Mutating a minibinder against thioredoxin

Target, thioredoxin: MSEFNAIYRKVCLGDRFDISAYKQCEKIYNHQQQKIDDIAGHIKTLKALHKEGNLTVGDVKMFLNGVEGIL

Starting binder, 90 residues: SNIDVKKTEREIRSAVRTVAETVPDKEIGLVIAAILALTIIVKAVDEAEARPGVDPAELRRETNQLFSIAFDALDELEAIYDAREAAANN

Predicted complex (target, then binder):
């Protein structure tokens, strides 16, 4: 049993369990370094959009869907 | 209100705290925490939009508040990792 499974159980006892987010985090935890750098770059872009007042839920959904394609 | 922002903030901070406690690598931890926090926000917004009587202006305000909470929590997590790095290099 991976150490990620222990983390997942703690987080996923909340009301908002999401199987897609769980699988994404599992892949990141078991990591391929190049993919992590790509995802981190996208997160910085979302933060910049928020600082400009321009971040939308649609942008976040696109990011989360895009993570699935990177992994 | 459309979203229980205080409850959602608690969920975000709990997820970020779990990452801080269980993921030693800074880059991995920050990415996992971001995915968890942003997923929580998306699901909160989706749940609010599924109910009748949504006030779009209030929902936008609540959503922006949650984005700020999430990015602030991520900044705090980064500071935790940086402090651990400094202590380890002592």
């Amino acid at each position: 049993m991976s150490e990620f499974n222990a983390i997942y159980r703690k987080v996923c006892l909340g009301d908002r369990f999401d199987i897609s987010a769980y699988k994404q985090c599992e892949k990141i935890y078991n990591h391929q370094q190049q993919k992590i750098d790509d995802i981190a770059g996208h997160i910085k872009t979302l933060k910049a959009l928020h600082k400009e007042g321009n971040l939308t839920v649609g942008d976040v959904k696109m990011f989360l869907n895009g993570v699935e394609g990177i992994l | 209100s459309n979203i229980d922002v205080k409850k959602t903030e608690r969920e975000i901070r709990s997820a970020v705290r779990t990452v801080a406690e269980t993921v030693p690598d800074k880059e991995i931890g920050l990415v996992i925490a971001a995915i968890l926090a942003l997923t929580i926000i998306v699901k909160a917004v989706d749940e609010a939009e599924a109910r009748p009587g949504v006030d779009p202006a209030e929902l936008r305000r609540e959503t922006n508040q949650l984005f700020s909470i999430a990015f602030d929590a991520l900044d705090e997590l980064e500071a935790i990792y940086d402090a651990r790095e400094a202590a380890a290099n002592n």

All structures and binding effects described here were predicted by computation, and none is an experimental finding.

Trial 1. The first mutation was Glu27 to Leu, in the binder's second helix, and it was predicted to help binding. Glu27 had only grazed target Ile36, whereas leucine packed against Ile36 and Asp37. Removing a negative charge near that aspartate may have mattered as much as the packing. This variant replaced the starting binder as the working design.

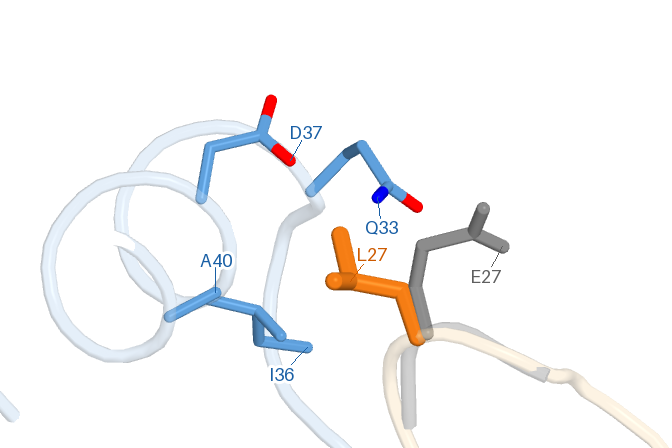
Glu27 to Leu near target Gln33, Ile36, Asp37 and Ala40, with the old side chain gray, the new one orange and target residues blue. Here and below, any dashes link polar atoms that lie close in one sampled model; the description keeps to bonds found in a majority of the models.

Trial 2. When Ala44 to Trp was applied to helix 2, predicted binding stayed about flat. Alanine had brushed target Arg16, and the much larger tryptophan found no lasting contact, so its bulk probably lay outside the interface. The mutation was not kept.

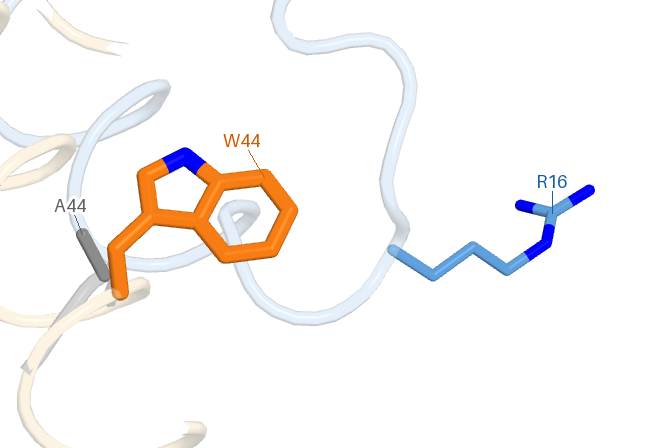
Ala44 to Trp, shown with target Arg16.

Trial 3. This variant combined Thr22 to Asn, Val42 to Met, Glu47 to Tyr and Asp75 to Tyr; its computed affinity fell below the working design's. Asn22 added a hydrogen bond to target Lys10, and Met42 reached target Val57 and Leu64 as well as Val60 and Lys61. However, the tyrosines gave up salt bridges to target Arg16 and Lys47 and made no stable contacts in return. Those losses plausibly outweighed the gains, although no mutation was tested alone. All four were dropped.

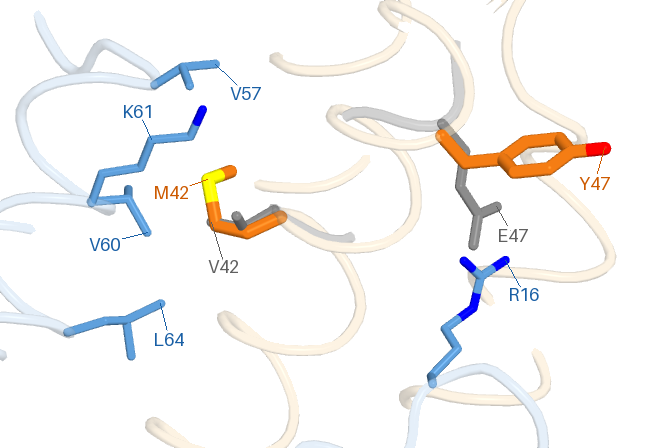
Val42 to Met and Glu47 to Tyr, with target Arg16, Val57, Val60, Lys61 and Leu64.

Trial 4. With Phe71 to Gln in helix 3, the binder was predicted to associate less readily with the target. The phenyl ring had lain against target Leu46, Lys47, His50 and Leu55, and glutamine kept only Lys47. A smaller, polar side chain apparently could not cover this largely nonpolar patch, so Phe71 stayed.

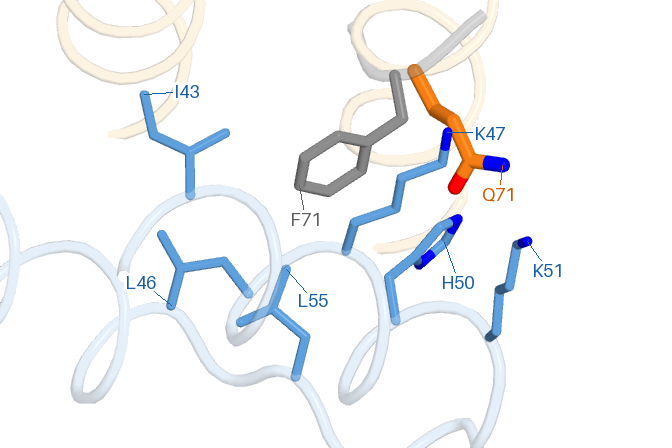
Phe71 to Gln, with target Ile43, Leu46, Lys47, His50, Lys51 and Leu55.

Trial 5. After Ala34 to Met in helix 2, modelled affinity was reduced. Both side chains packed on target Ile43, so the extra length brought no new partner. Crowding is a possible cause, but the contacts did not explain the decline, and some were even gained elsewhere. Ala34 was retained.

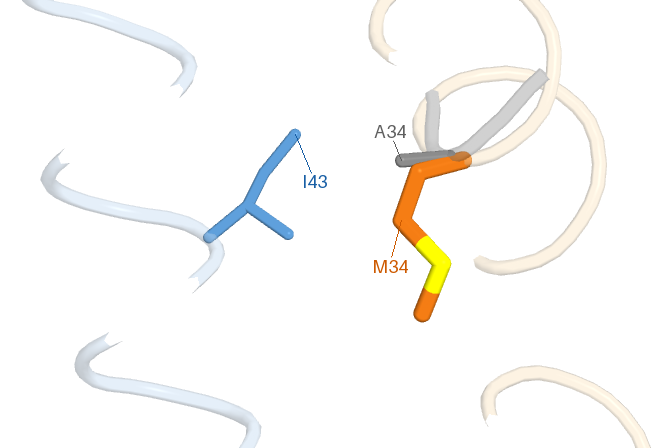
Ala34 to Met beside target Ile43.

Trial 6. Next came Glu11 to Asp, Leu36 to Phe, Leu38 to Glu and Asn64 to Arg, which together were predicted to hurt binding severely. No reliable bound arrangement emerged, so the new contacts could not be read. Previously, Glu11 had formed a salt bridge with target Arg16, both leucines had occupied nonpolar surfaces, and Asn64 had hardly touched the target. Placing a charge where Leu38 met target Val60 and Phe63 was one plausible culprit. The set was discarded.

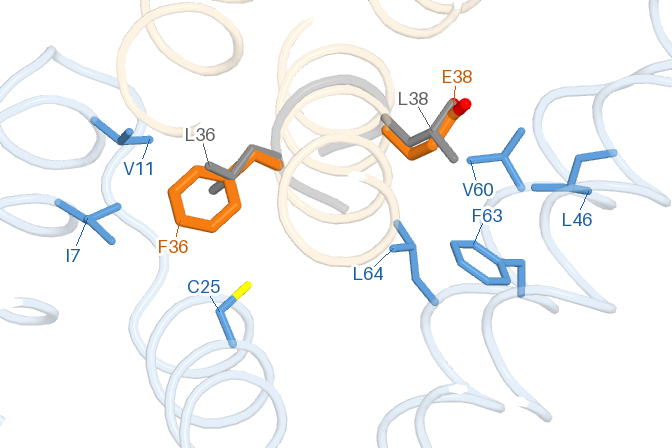
Leu36 to Phe and Leu38 to Glu, with target residues including Val11, Cys25, Val60 and Phe63.

Trial 7. When Val45 to Lys was introduced in helix 2, predicted binding went down. Lysine still packed on target Val57, as valine had, but it brought a positive charge close to target Lys61. Repulsion between the two was the likely cost, and Val45 was kept.

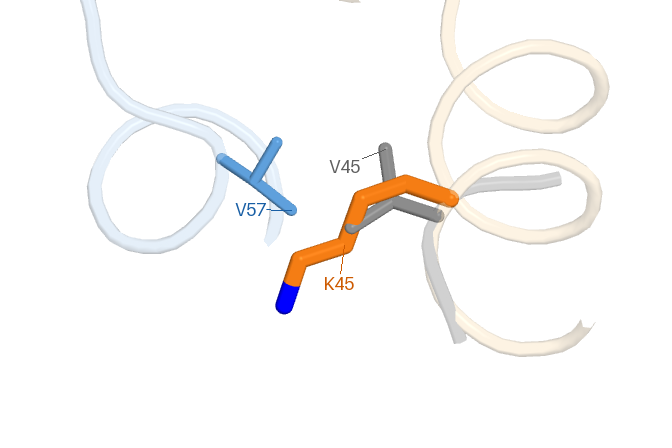
Val45 to Lys beside target Val57.

Trial 8. The next variant carried Ala34 to Gln; computed affinity decreased relative to the working design. Glutamine, like alanine, packed only on target Ile43. A polar and a nonpolar replacement had now both fared worse, which suggested that size was the problem. Alanine remained.

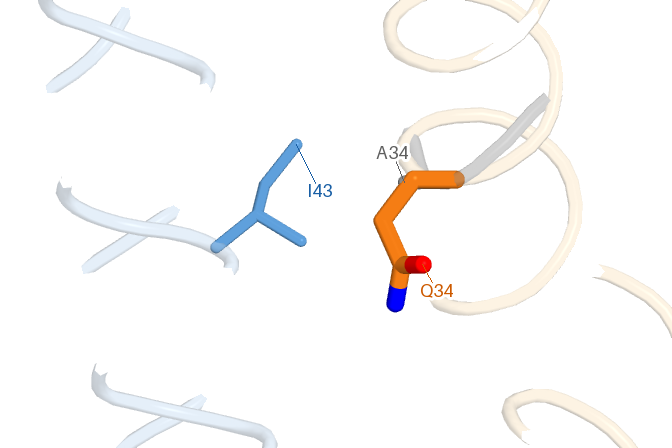
Ala34 to Gln beside target Ile43.

Trial 9. The Phe67 to Tyr variant, altered in helix 3, was expected to associate less readily than the working design. Phenylalanine had packed on target His50, Leu55, Thr56, Val57 and Val60. Tyrosine hydrogen-bonded to the backbone of Val57 but lost the packing on Thr56 and Val57. A hydrogen bond must repay the cost of stripping water from its partners, and this one apparently could not also make up for the poorer fit. Phe67 stayed.

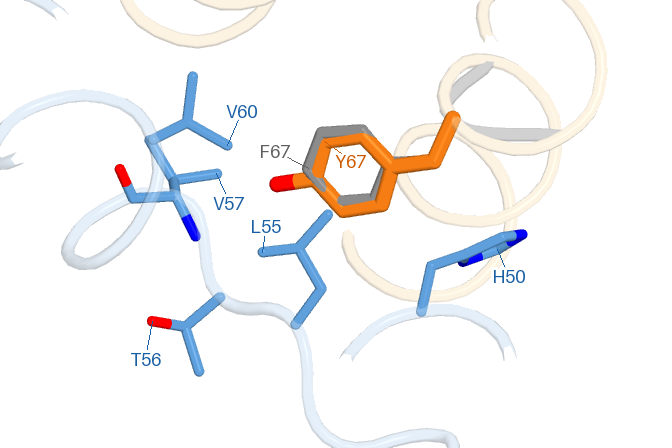
Phe67 to Tyr, with target His50, Leu55, Thr56, Val57 and Val60.

Trial 10. Following Leu27 to Ser, predicted affinity improved. Serine traded leucine's packing on target Ile36 and Asp37 for a hydrogen bond to target Gln33. Both residues had outperformed the original glutamate, suggesting that this spot favored a neutral side chain and did not need hydrophobic bulk. Ser27 entered the working design.

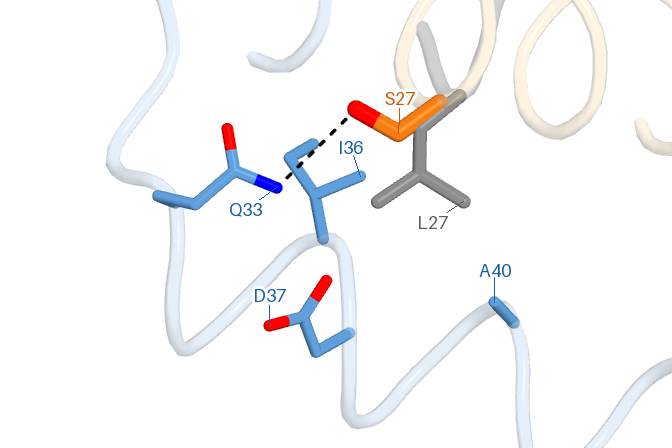
Leu27 to Ser, with target Gln33, Ile36, Asp37 and Ala40.

Trial 11. Leu38 to Ala, in helix 2, was predicted to help binding. Leucine had packed on target Val60 and Phe63, whereas alanine met Phe63 and Leu64, and the binder shifted on the target. Binder Ile28 gained packing on target Ile36, while binder Glu11 lost its salt bridge to target Arg16. The smaller side chain may have let the helix settle into a better position. Ala38 was carried forward.

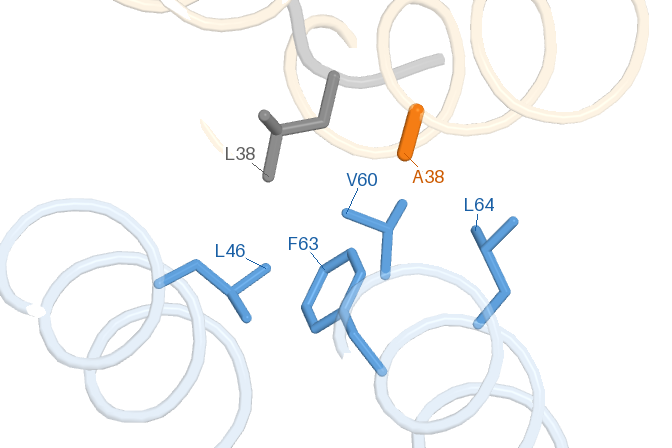
Leu38 to Ala, with target Leu46, Val60, Phe63 and Leu64.

Trial 12. With Ile28 to His applied to the binder's helix 2, computed binding held roughly level. Histidine packed on target Ile36 just as isoleucine had, so this contact seemed tolerant of different chemistry. The working design did not change.

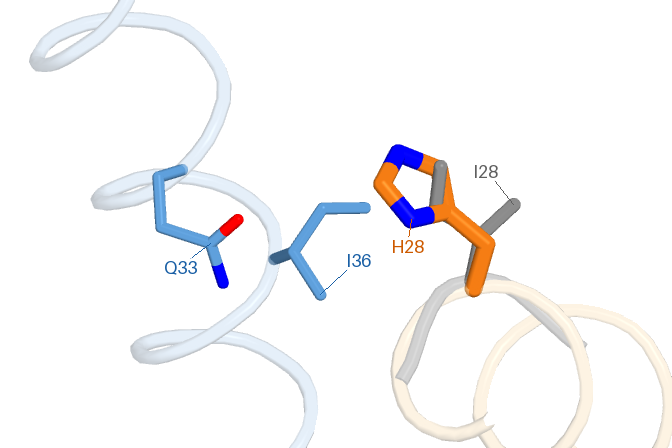
Ile28 to His, with target Gln33 and Ile36.

Trial 13. This variant joined Ile28 to His with Leu36 to Arg, Ser68 to Ala and Phe71 to Trp; modelled affinity increased. His28 again packed on target Ile36, and neither leucine nor arginine at binder position 36 held a contact in this pose. Ala68 gave up a hydrogen bond to target His50. Trp71 kept target Leu46, Lys47 and His50 and exchanged Leu55 for Ile43, which binder Val31 now also reached. The broader ring was a plausible source of the gain, but only His28 had been tried alone, with little effect. All four joined the working design.

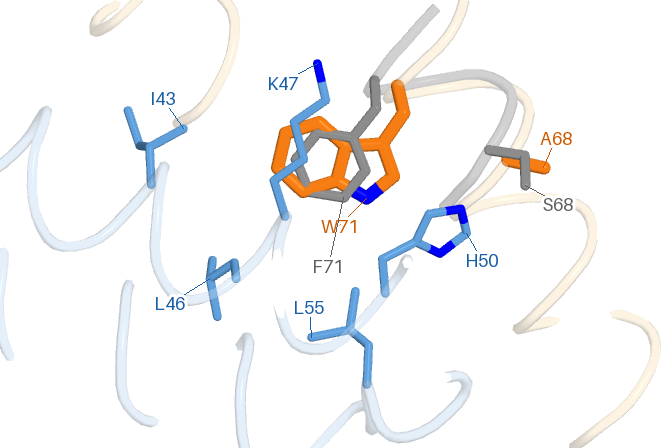
Phe71 to Trp and Ser68 to Ala, with target Ile43, Leu46, Lys47, His50 and Leu55.

Trial 14. Given Ala34 to Leu, the binder was predicted to associate far less readily. Leucine added target Phe63 to the existing Ile43 contact, but binder Val31, Ala38 and Thr63 lost their packing on target Ala40, Phe63 and Val57, respectively. The extra bulk probably propped the surfaces apart, in keeping with the methionine and glutamine results. Ala34 stayed.

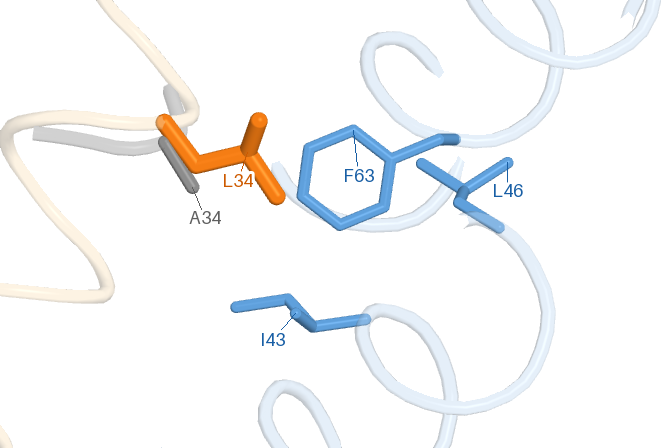
Ala34 to Leu, with target Ile43, Leu46 and Phe63.

Trial 15. After Ala38 to Gln, predicted affinity was sharply reduced. The binder moved, and glutamine packed on target Val60 in place of Phe63 and Leu64. A longer, polar side chain seemed to undo the close fit that alanine allowed against these hydrophobic residues. The mutation was rejected.

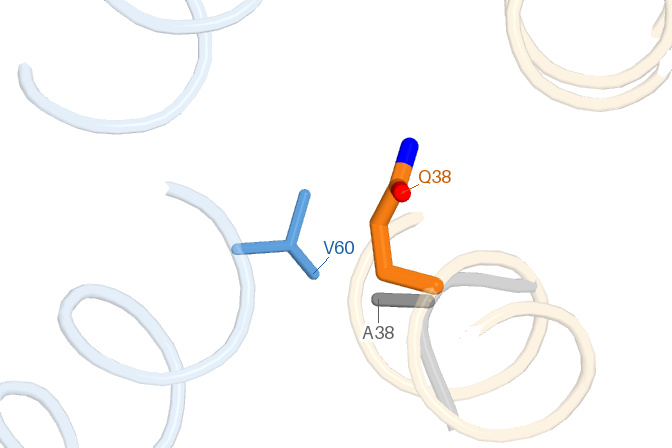
Ala38 to Gln near target Val60, with the old binder laid onto the new pose.

Trial 16. Phe67 to Trp was computed to hurt binding greatly. Tryptophan retained target Leu55, Val57 and Val60 but lost Thr56, while binder Ala38 and Thr63 lost contact with target Phe63 and Val57, respectively. As with tyrosine, a larger ring apparently fitted this site poorly, and Phe67 was retained.

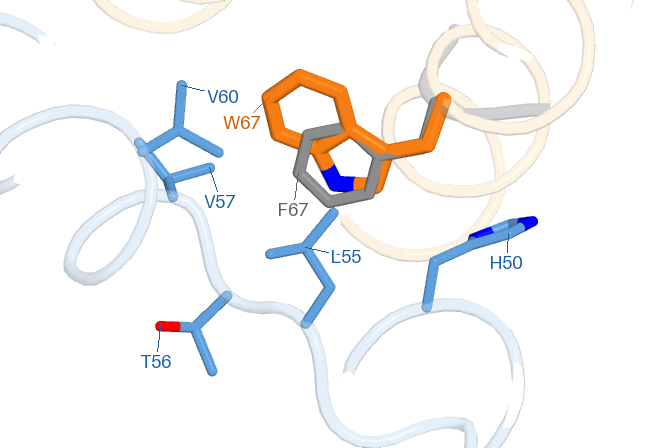
Phe67 to Trp, with target His50, Leu55, Thr56, Val57 and Val60.

Trial 17. When Asp46 to Ser was applied to helix 2, predicted binding stayed about the same. The salt bridge to target Lys61 dwindled to a glancing contact, while binder Ser27 regained a hydrogen bond to target Gln33 that had lapsed. Either the bridge contributed little or the changes offset each other. Asp46 stayed.

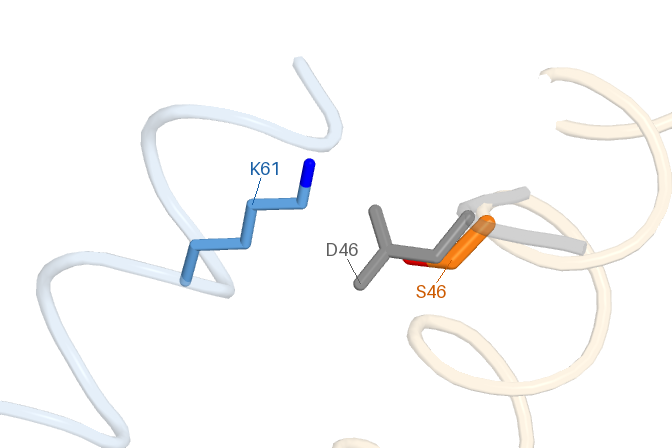
Asp46 to Ser beside target Lys61.

Trial 18. This variant combined Ser27 to Asp, Val31 to Ala, Ala38 to Glu and Phe67 to Leu; computed affinity fell far below the working design's. Asp27 only skimmed target Ile36, and Ala31 largely lost valine's packing on target Ile36, Ile39, Ala40 and Ile43. Glu38 set a charge against target Val60 and Phe63, and Leu67 held only target Leu55. Any of these could have contributed, and none was kept.

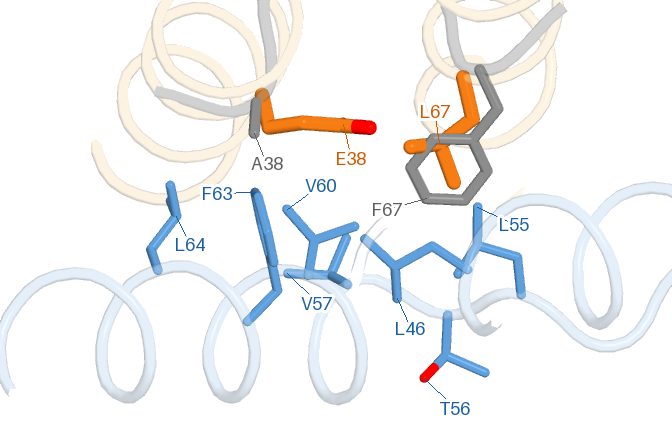
Phe67 to Leu and Ala38 to Glu, with target residues including Leu55, Val57, Val60, Phe63 and Leu64.

The best design overall came from trial 13. It carried Ser27, His28, Arg36, Ala38, Ala68 and Trp71, and was predicted to bind far better than the start, with a confidently modelled interface.

Final binder: SNIDVKKTEREIRSAVRTVAETVPDKSHGLVIAAIRAATIIVKAVDEAEARPGVDPAELRRETNQLFAIAWDALDELEAIYDAREAAANN

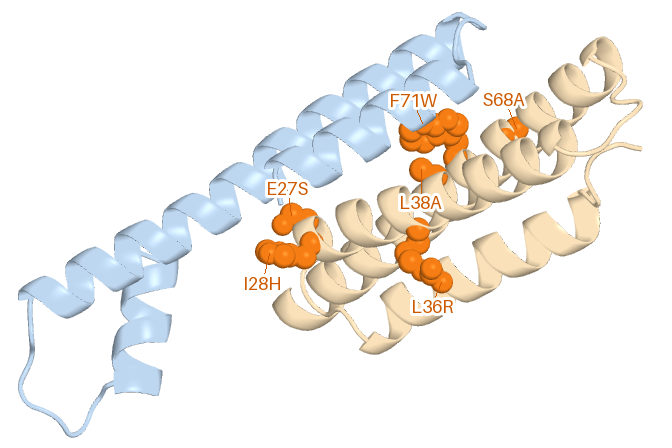
The final complex, with the target pale blue, the binder pale orange and side chains that differ from the start as orange spheres.

Taken together, the predictions favored a closely fitted, mostly hydrophobic interface on binder helices 2 and 3. On helix 2, they favored alanine at positions 34 and 38, facing target Ile43, Phe63 and Leu64, flanked by the nonpolar Val31, Ile35, Val42 and Val45. On helix 3, they favored phenylalanine at 67, against target Leu55, Thr56, Val57 and Val60, and a large aromatic at 71, against target Leu46, Lys47 and His50. Serine was the best residue tried at 27, and position 28 accepted isoleucine or histidine. Binder Asp46 and Asp75 paired with target Lys61 and Lys47, although the first pairing appeared dispensable. The predictions disfavored added bulk at 34, long polar side chains at 38, larger rings at 67, loss of the ring at 71, and positive charge near target Lys61.